# Editing an antibody Fv against a putative pterin-4-alpha-carbinolamine dehydratase

A valine ends the target chain, and its greasy side chain forms part of the site examined here. The target was a putative pterin-4-alpha-carbinolamine dehydratase from the Patescibacteria group, possibly one domain of it. Every structure and binding effect below was computed, not measured.

Target sequence: MKIHLTDKKCVACEGGIPPLTPDEIAVFQPQVSEWIVSKDGLSISRELTFKDFKEAVSFLNEVANVAEEEGHHPDINLHAFRKVSITLSTHAISGLSENDFIVAAKIDQLV

Starting Fv: VH: QVQLQQSGAELARPGASVKLSCKASGYTSSLSAMQWLKQRPGQGLEWIGAINANTGLTKFTQKFKDKATLTADKSSTTAYMQLSSLASEDSAVYYCARTNYKTNAFEYWGQGTTLTVSS VL: QAVVTQESALTTSPGETVTLTCRSSTGLDIGDYSVNWVQEKPDHLFTGLIGGTSKRVPGVPARFSGSLIGDKAALIITGAQTEDEAIYFCALRYNGVWVFGGGTKLTVL

Predicted complex (target, then binder):
């Protein structure tokens, strides 16, 4: 049964499996359409802008809760006091895994 | 433990505005942004939009983007929905609700606020 | 936006299995949505039953289950009871927006 990304849970991703191919990425990308795949196909990112610094930090705390619950953590950049950039990739395979898309979709629920 | 208490019934004239409230009590860290829904008599539910009180982010169905304004007061744990330029089709029961991220289900509902728009 | 279609009414009897269905008018696979099922009883008593397509809310009776069948989402009530007489809504979530169906009135006679 095909299940939406937000209804899945991250599983440990050990090295030795290949990263997602462009065709596999294309299956997930419509569910996380606000996220941009990097030119090398090895990460996805989204930028958000908030009203002020406190709201941006509050969002980061909510992202932290998602990341801790899933056991899969993004890179986070807060800049220009109210702009947040979130980047997801899977270190163990040097590229994208399904976990990156699961966390991206769950972060989108915070918006 | 989690409860959503909505403001009382409203009677309004066409062209006016009304502000509905939803006060949250109880807590769990897995709750979503506050969701708002509309139910006209004899009809199904329509999702209006949502507000995250912590981040100020809002989202709307296109139909309601210019009709509804969502705000929140974090100190009173109260969310608000203002409906503008009221017309007869805005007469409905309005609900606030939250999903639980663990189940992704609409587990928590307010009791509803009835809005009547009449001349 | 998407139109979500449900049966307007179904009738069943105590002890029978009844299946309520929900589909989208879009070109998307039903599995591309997060599916929710909500029960409404008089007076405007809403209870979340199923989230995440198949995940039962704790405290909801085990006779309620959710799944995908073909191009539809399904709420299955295995061994319906008289207190299950209610209106049942499905909701589909896509890209942060929920769309509710018109609801199915289930009568248990």
């Amino acid at each position: 049964m095909k299940i939406h990304l937000t209804d899945k849970k991250c599983v440990a991703c050990e090295g030795g499996i290949p990263p997602l191919t462009p065709d596999e990425i294309a299956v997930f990308q419509p569910q996380v359409s606000e996220w941009i795949v990097s030119k090398d196909g090895l990460s996805i990112s989204r930028e958000l802008t908030f009203k002020d610094f406190k709201e941006a930090v509050s969002f980061l705390n909510e992202v932290a809760n998602v990341a801790e619950e899933e056991g899969h953590h993004p890179d986070i950049n807060l800049h220009a006091f109210r702009k947040v950039s979130i980047t997801l990739s899977t270190h163990a395979i040097s590229g994208l895994s399904e976990n990156d898309f699961i966390v991206a979709a769950k972060i989108d629920q915070l918006v | 433990q989690v409860q959503l208490q909505q403001s009382g019934a409203e009677l309004a004239r066409p062209g006016a505005s009304v502000k509905l409230s939803c006060k949250a009590s109880g807590y769990t860290s897995s709750l979503s942004a506050m969701q708002w829904l509309k139910q006209r008599p004899g009809q199904g539910l329509e999702w209006i939009g949502a507000i995250n009180a912590n981040t100020g982010l809002t989202k709307f169905t296109q139909k309601f983007k210019d009709k509804a304004t969502l705000t929140a007061d974090k100190s009173s744990t109260t969310a608000y929905m203002q409906l503008s330029s009221l017309a007869s089709e805005d007469s409905a029961v309005y609900y606030c609700a939250r999903t639980n991220y663990k189940t992704n289900a609409f587990e928590y509902w307010g009791q509803g606020t009835t809005l009547t728009v009449s001349s | 936006q998407a139109v979500v279609t449900q049966e307007s009414a179904l009738t069943t009897s105590p002890g029978e299995t009844v299946t309520l269905t929900c589909r989208s008018s879009t070109g998307l696979d039903i599995g591309d949505y997060s599916v929710n099922w909500v029960q409404e009883k008089p007076d405007h008593l809403f209870t979340g039953l199923i989230g995440g397509t198949s995940k039962r809310v704790p405290g909801v009776p085990a006779r309620f289950s959710g799944s995908l069948i073909g191009d539809k989402a399904a709420l299955i009530i295995t061994g319906a009871q008289t207190e299950d007489e209610a209106i049942y809504f499905c909701a589909l979530r896509y890209n942060g927006v929920w769309v509710f169906g018109g609801g199915t009135k289930l009568t248990v006679l």

Numbering is sequential along each chain. Binder residues are marked VH or VL; unmarked residues are the target's. Each variant was built on, and compared with, the best design so far, the incumbent.

In the starting model, CDR-H2 lay against Phe50, Ser58, Phe59, Glu62 and the terminal Val111. CDR-H3 reached Asp7, Glu69 and Gln109, while CDR-L1 met the N-terminal stretch around His4.

## VL Val35Ala

VL Val35, in CDR-L1, had no steady hold on the target. Checked in silico, the edit looked like a wash. Alanine made no contact either, and a new hydrogen bond from VL Asp32 to Gln31 brought no evident benefit. The starting design remained the incumbent.

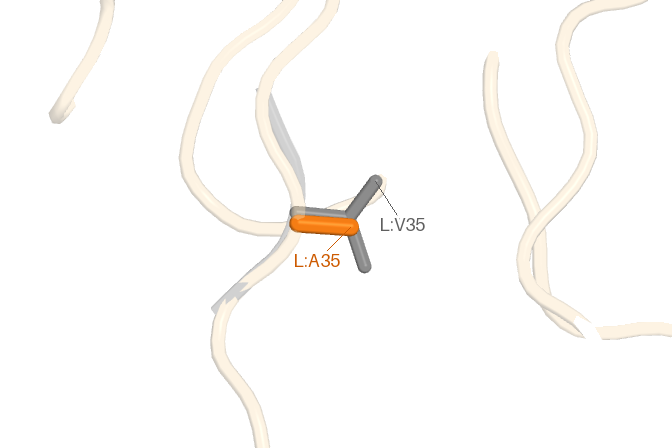
VL Val35Ala, with no target residue near enough to draw; close-ups show old side chains in gray, new ones in orange and target residues in blue. These views use one predicted model apiece and draw its polar contacts as dashes; only those that persist from model to model count as bonds in the text.

## VL Tyr33Thr

VL Tyr33, also in CDR-L1, only grazed His4. Threonine appeared inconsequential for predicted binding and was not kept. It grazed His4 too, while VH Tyr101 slipped off Leu110. The aromatic ring seemed dispensable.

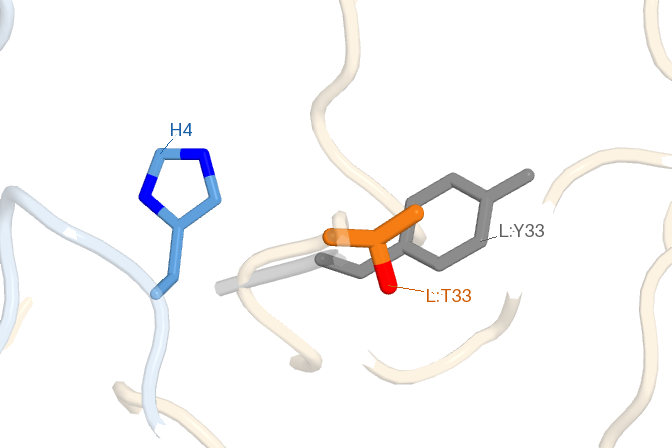
VL Tyr33Thr beside His4.

## VH Thr103Asn

VH Thr103 sat in CDR-H3 without a steady target partner. Asparagine left modelled binding about as it was, and the incumbent stood. It found no partner either, and the loss of packing between VL Arg93 and Gln109 carried no clear cost.

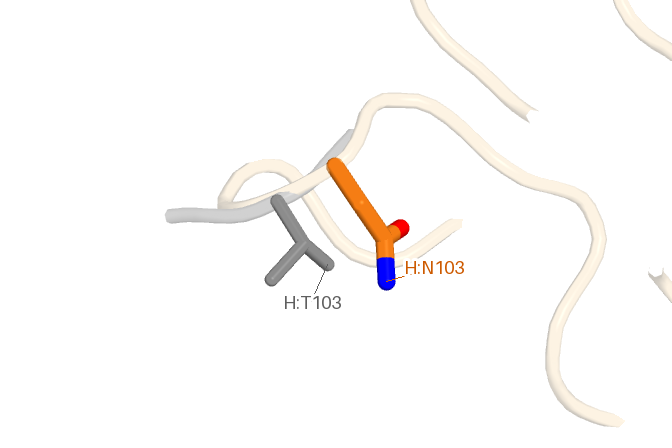
VH Thr103Asn, with no target residue close enough to draw.

## VL Trp98Arg

VL Trp98, in CDR-L3, made no lasting target contact. With arginine there, predicted binding went up, and the variant became the incumbent. Arginine also stayed off the target, but VL Arg93 now packed against Thr6, VL Tyr94 leaned on Pro30, and VL Asp32 hydrogen-bonded to Gln31. The effect was probably indirect, perhaps a resettling of the VL loops.

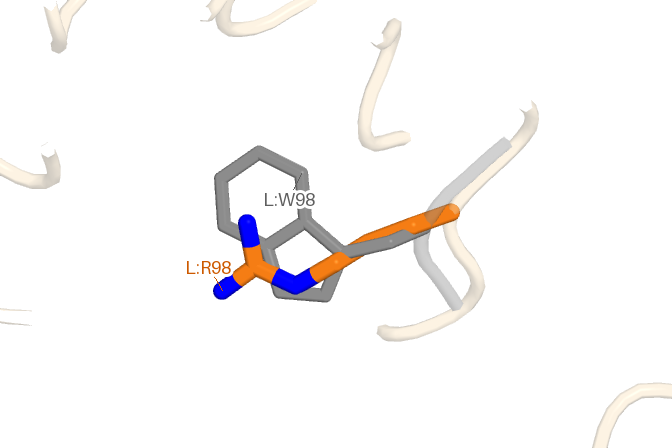
VL Trp98Arg, with no target residue within drawing range.

## VH Thr55Lys

VH Thr55, in CDR-H2, rested against Phe50, Ser58 and Phe59. Modelled with lysine, the Fv looked like a severe downgrade and was dropped. No reliable pose emerged, so contacts could not be read. A long, charged side chain plausibly could not fit against the phenylalanines.

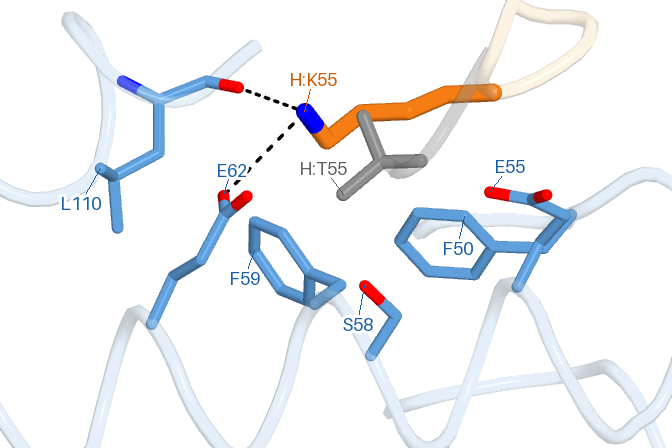
VH Thr55Lys with Phe50, Glu55, Ser58, Phe59, Glu62 and Leu110.

## VL Tyr33Pro

VL Tyr33 still only brushed His4. Proline appeared highly detrimental to predicted binding and was discarded. It too brushed His4, but VL Asp32 lost its salt bridge to Lys2 and VL Arg93 let go of Thr6, despite new hydrogen bonds elsewhere to Gln31 and Gln109. Since threonine had been tolerated, proline's backbone constraint was the likelier culprit than the missing ring.

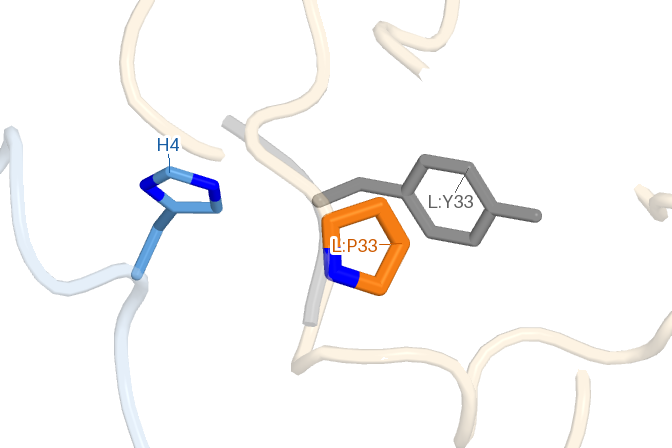
VL Tyr33Pro beside His4.

## VH Thr55Val

This edit swapped methyl for hydroxyl on VH Thr55, which lay against Phe50, Ser58 and Phe59. It weakened computed binding and was not kept. Valine held the same neighbours, but VH Asn104 and VL Arg93 lost their contacts with Thr6. The hydroxyl may have supported the loop's shape, though the local contacts did not explain the decline.

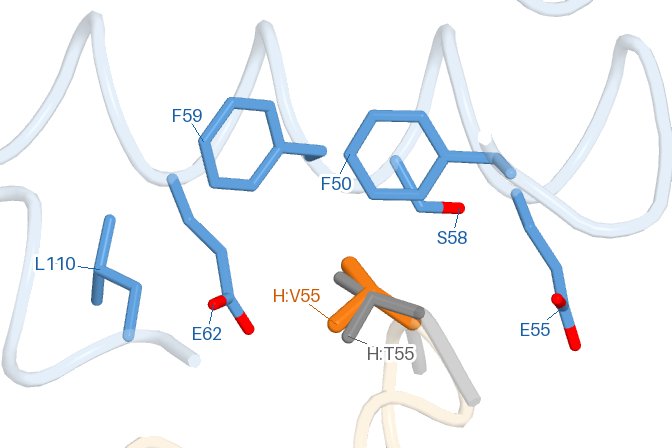
VH Thr55Val amid Phe50, Ser58, Phe59 and neighbouring target residues.

## VH Gly56Thr

VH Gly56, in CDR-H2, made only glancing contact with Glu55. With threonine, predicted binding stayed put, as did the incumbent. A hydrogen bond formed to Glu55, but VH Thr55 came off Ser58, VH Leu57 off Phe59 and VL Tyr94 off Pro30. The gain and losses may have cancelled.

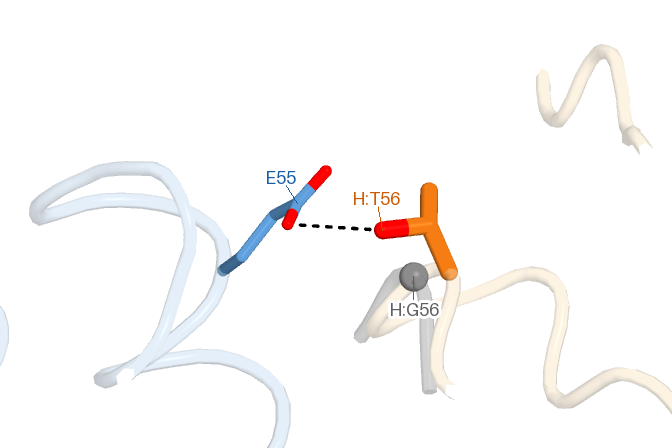
VH Gly56Thr beside Glu55.

## VL Ser34Leu

VL Ser34, in CDR-L1, lay against His4 and hydrogen-bonded to Asp7. Checked in silico, leucine looked like an upgrade and was carried forward. It kept the His4 contact and gave up the Asp7 bond. VH Asn104 traded its bonds to Thr6 and Asp7 for Gln109, VH Tyr101 lost its bond to the Gln109 backbone, and VL Asp32 packed against Gln31. A moderate nonpolar surface against the histidine ring may have outweighed the lost bonds and the approach of VH Lys59 to the like-charged Arg46.

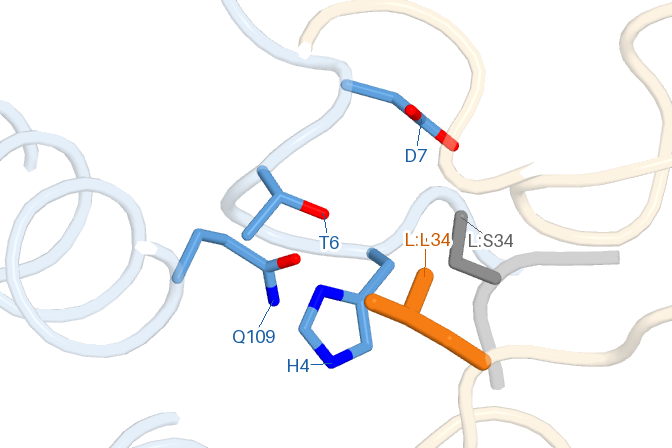
VL Ser34Leu with His4, Thr6, Asp7 and Gln109.

## VL Gly31Val

VL Gly31, in CDR-L1, skimmed Lys2, His4 and Gln31. Valine appeared to make little difference to predicted binding and was not adopted. It settled against Lys2 and Ile3, but packing elsewhere on Met1, Asp7 and Val111 was lost, suggesting a mere exchange of contacts.

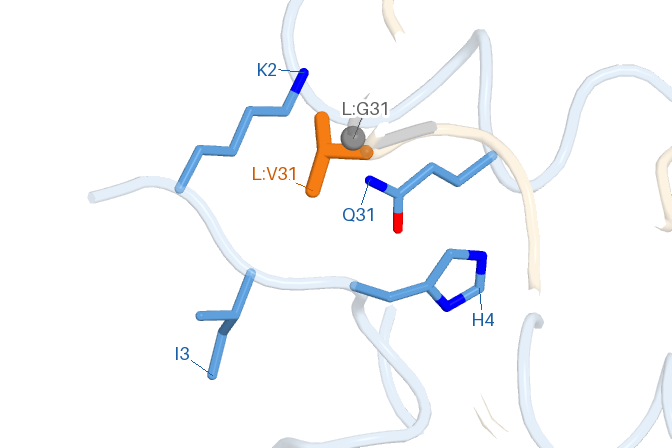
VL Gly31Val with Lys2, Ile3, His4 and Gln31.

## VH Leu57Glu

VH Leu57, in CDR-H2, nestled against Phe50, Phe59 and Val111. Glutamate sharply weakened modelled binding and was rejected. The complex had no trustworthy pose. Burying a carboxylate in this hydrophobic patch would probably strip its water without offering a compensating partner.

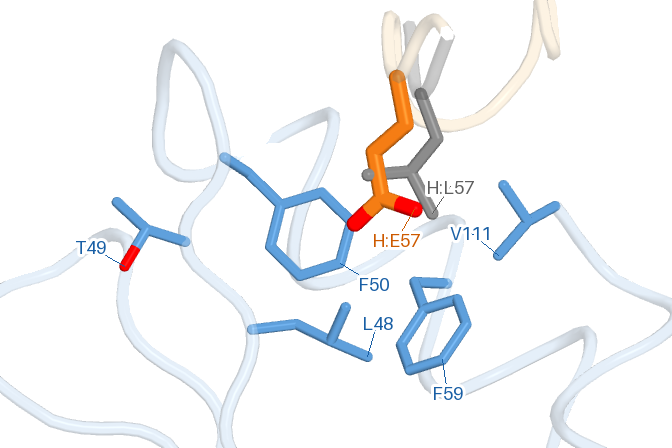
VH Leu57Glu, laid onto the earlier design's pose, with Leu48, Thr49, Phe50, Phe59 and Val111.

## VH Thr55Asn

VH Thr55 still sat against Phe50, Ser58 and Phe59. With asparagine, predicted binding went down, and threonine was retained. The amide hydrogen-bonded to Glu62 and the Leu110 backbone, and both phenylalanines stayed in contact. However, VH Asn54 lost its own bond to Glu62, and VH Lys59 and VH Tyr101 came off Val111 and Leu110. The new bonds apparently displaced a better arrangement.

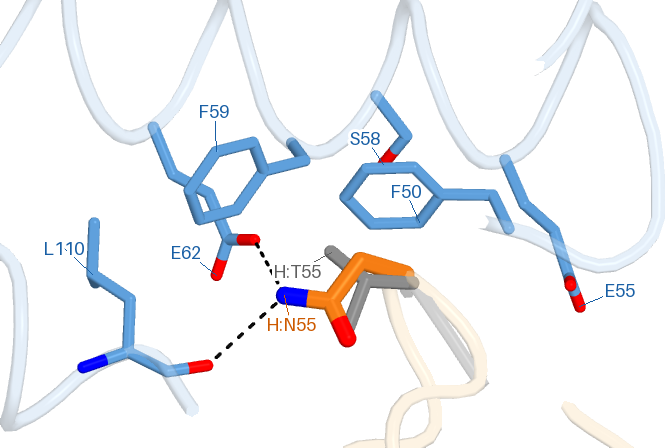
VH Thr55Asn with Phe50, Phe59, Glu62, Leu110 and neighbouring target residues.

## VH Ala33Leu

VH Ala33, in CDR-H1, scarcely reached Val111. In the computation, leucine looked like an upgrade, and this variant took over as incumbent. The longer side chain packed against Val111, probably filling a hydrophobic gap. That seemed to outweigh losing the VL Asp29 salt bridge to Lys2 and the packing of VL Lys55 on Asp7.

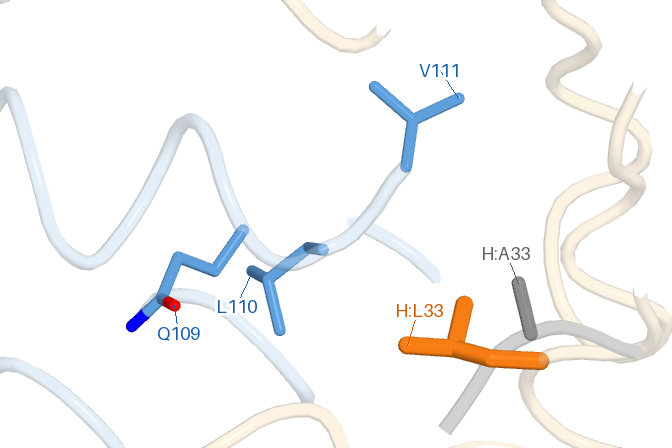
VH Ala33Leu with Gln109, Leu110 and Val111.

## VL Asn95Tyr

VL Asn95, in CDR-L3, hydrogen-bonded to Ser33 and lay against Glu34. Tyrosine appeared detrimental to predicted binding and was set aside. It merely rested on Ser33, while VL Tyr94 lost its hold on Pro30 and VH Leu57 left Leu48. CDR-L1 gained polar contacts with Lys2 and His4, but the ring likely crowded a spot suited to a small amide.

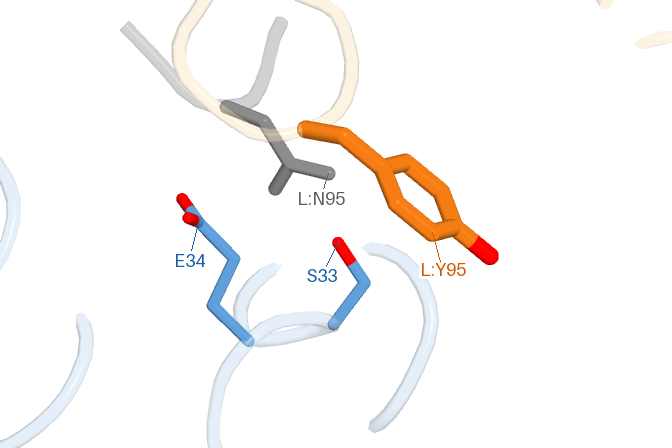
VL Asn95Tyr beside Ser33 and Glu34.

## VL Gly31Asn

VL Gly31 again lay lightly against Lys2, His4 and Gln31. Asparagine left computed binding essentially unchanged, so glycine stayed. It packed against Lys2 while the framework residue VL Leu68 lost Met1, apparently another even trade.

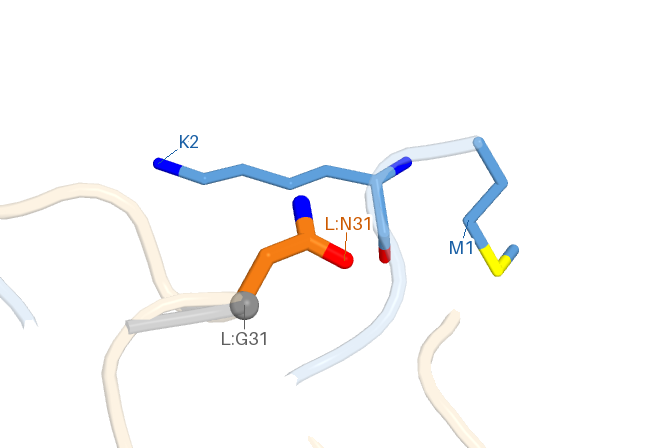
VL Gly31Asn beside Met1 and Lys2.

## VH Thr55Lys alongside VH Leu33

In this incumbent, VH Thr55 touched Ser58 and Phe59. With lysine, predicted binding fell steeply, and the variant was dropped. Once more no dependable pose was found, suggesting that the intervening edits had made no room for its length or charge.

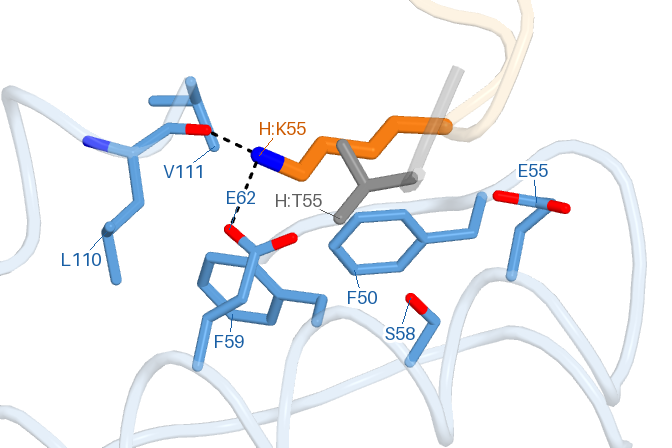
VH Thr55Lys with Phe50, Ser58, Phe59, Val111 and neighbouring target residues.

## VL Leu34Trp

VL Leu34 rested against His4. Checked in silico, tryptophan looked like a downgrade, and leucine was kept. The indole touched Thr6 and Gln109 as well as His4, so the contacts alone did not explain the loss. With leucine preferred to both serine and tryptophan, the position seemed to suit intermediate bulk.

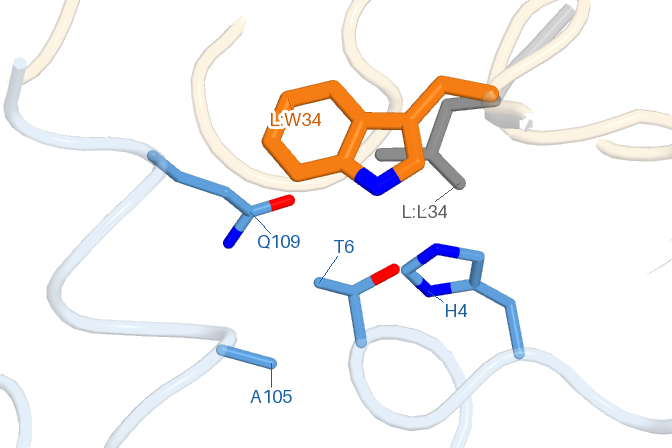
VL Leu34Trp with His4, Thr6, Ala105 and Gln109.

## The final design

The best design carried VL Trp98Arg, VL Ser34Leu and VH Ala33Leu. It was predicted to bind far better than the starting Fv, with a confidently modelled interface.

Final Fv: VH: QVQLQQSGAELARPGASVKLSCKASGYTSSLSLMQWLKQRPGQGLEWIGAINANTGLTKFTQKFKDKATLTADKSSTTAYMQLSSLASEDSAVYYCARTNYKTNAFEYWGQGTTLTVSS VL: QAVVTQESALTTSPGETVTLTCRSSTGLDIGDYLVNWVQEKPDHLFTGLIGGTSKRVPGVPARFSGSLIGDKAALIITGAQTEDEAIYFCALRYNGVRVFGGGTKLTVL

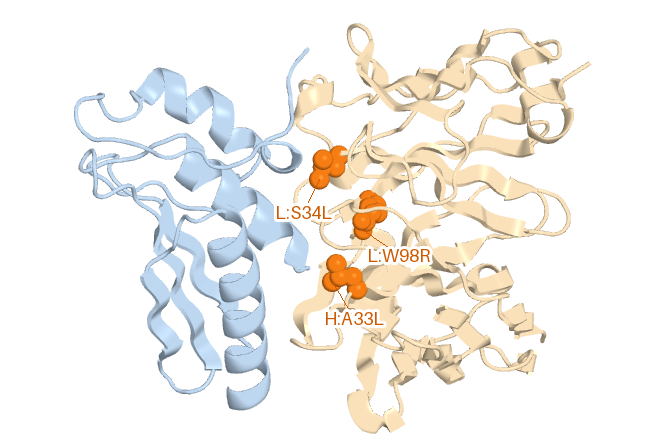
The whole final complex, with the target pale blue, the binder pale orange and side chains that differ from the start as orange spheres.

## What the predictions favored

The target's hydrophobic patch of Leu48, Phe50, Phe59 and Val111 favored aliphatic partners: VH Leu57 across it and VH Leu33 against Val111. At its edge, VH Thr55 outperformed valine, asparagine and lysine. His4 was best served by the medium-sized VL Leu34, and Ser33 by the small, polar VL Asn95. VL Arg98 helped without a steady contact of its own.

Polar pairings completed the model, though none was edited directly: VH Asn52 and VH Asn54 with Glu62, VH Lys102 with Glu69, VH Lys59 with Glu34, VL Asp32 with Lys2, and VL Lys55 with Asp7.

The predictions disfavored lysine at VH 55, glutamate at VH 57, proline at VL 33 and large aromatics at VL 34 and VL 95. Added hydrogen bonds did not help when existing packing was lost. They favored snug nonpolar contact that preserved the fit of the surrounding loops.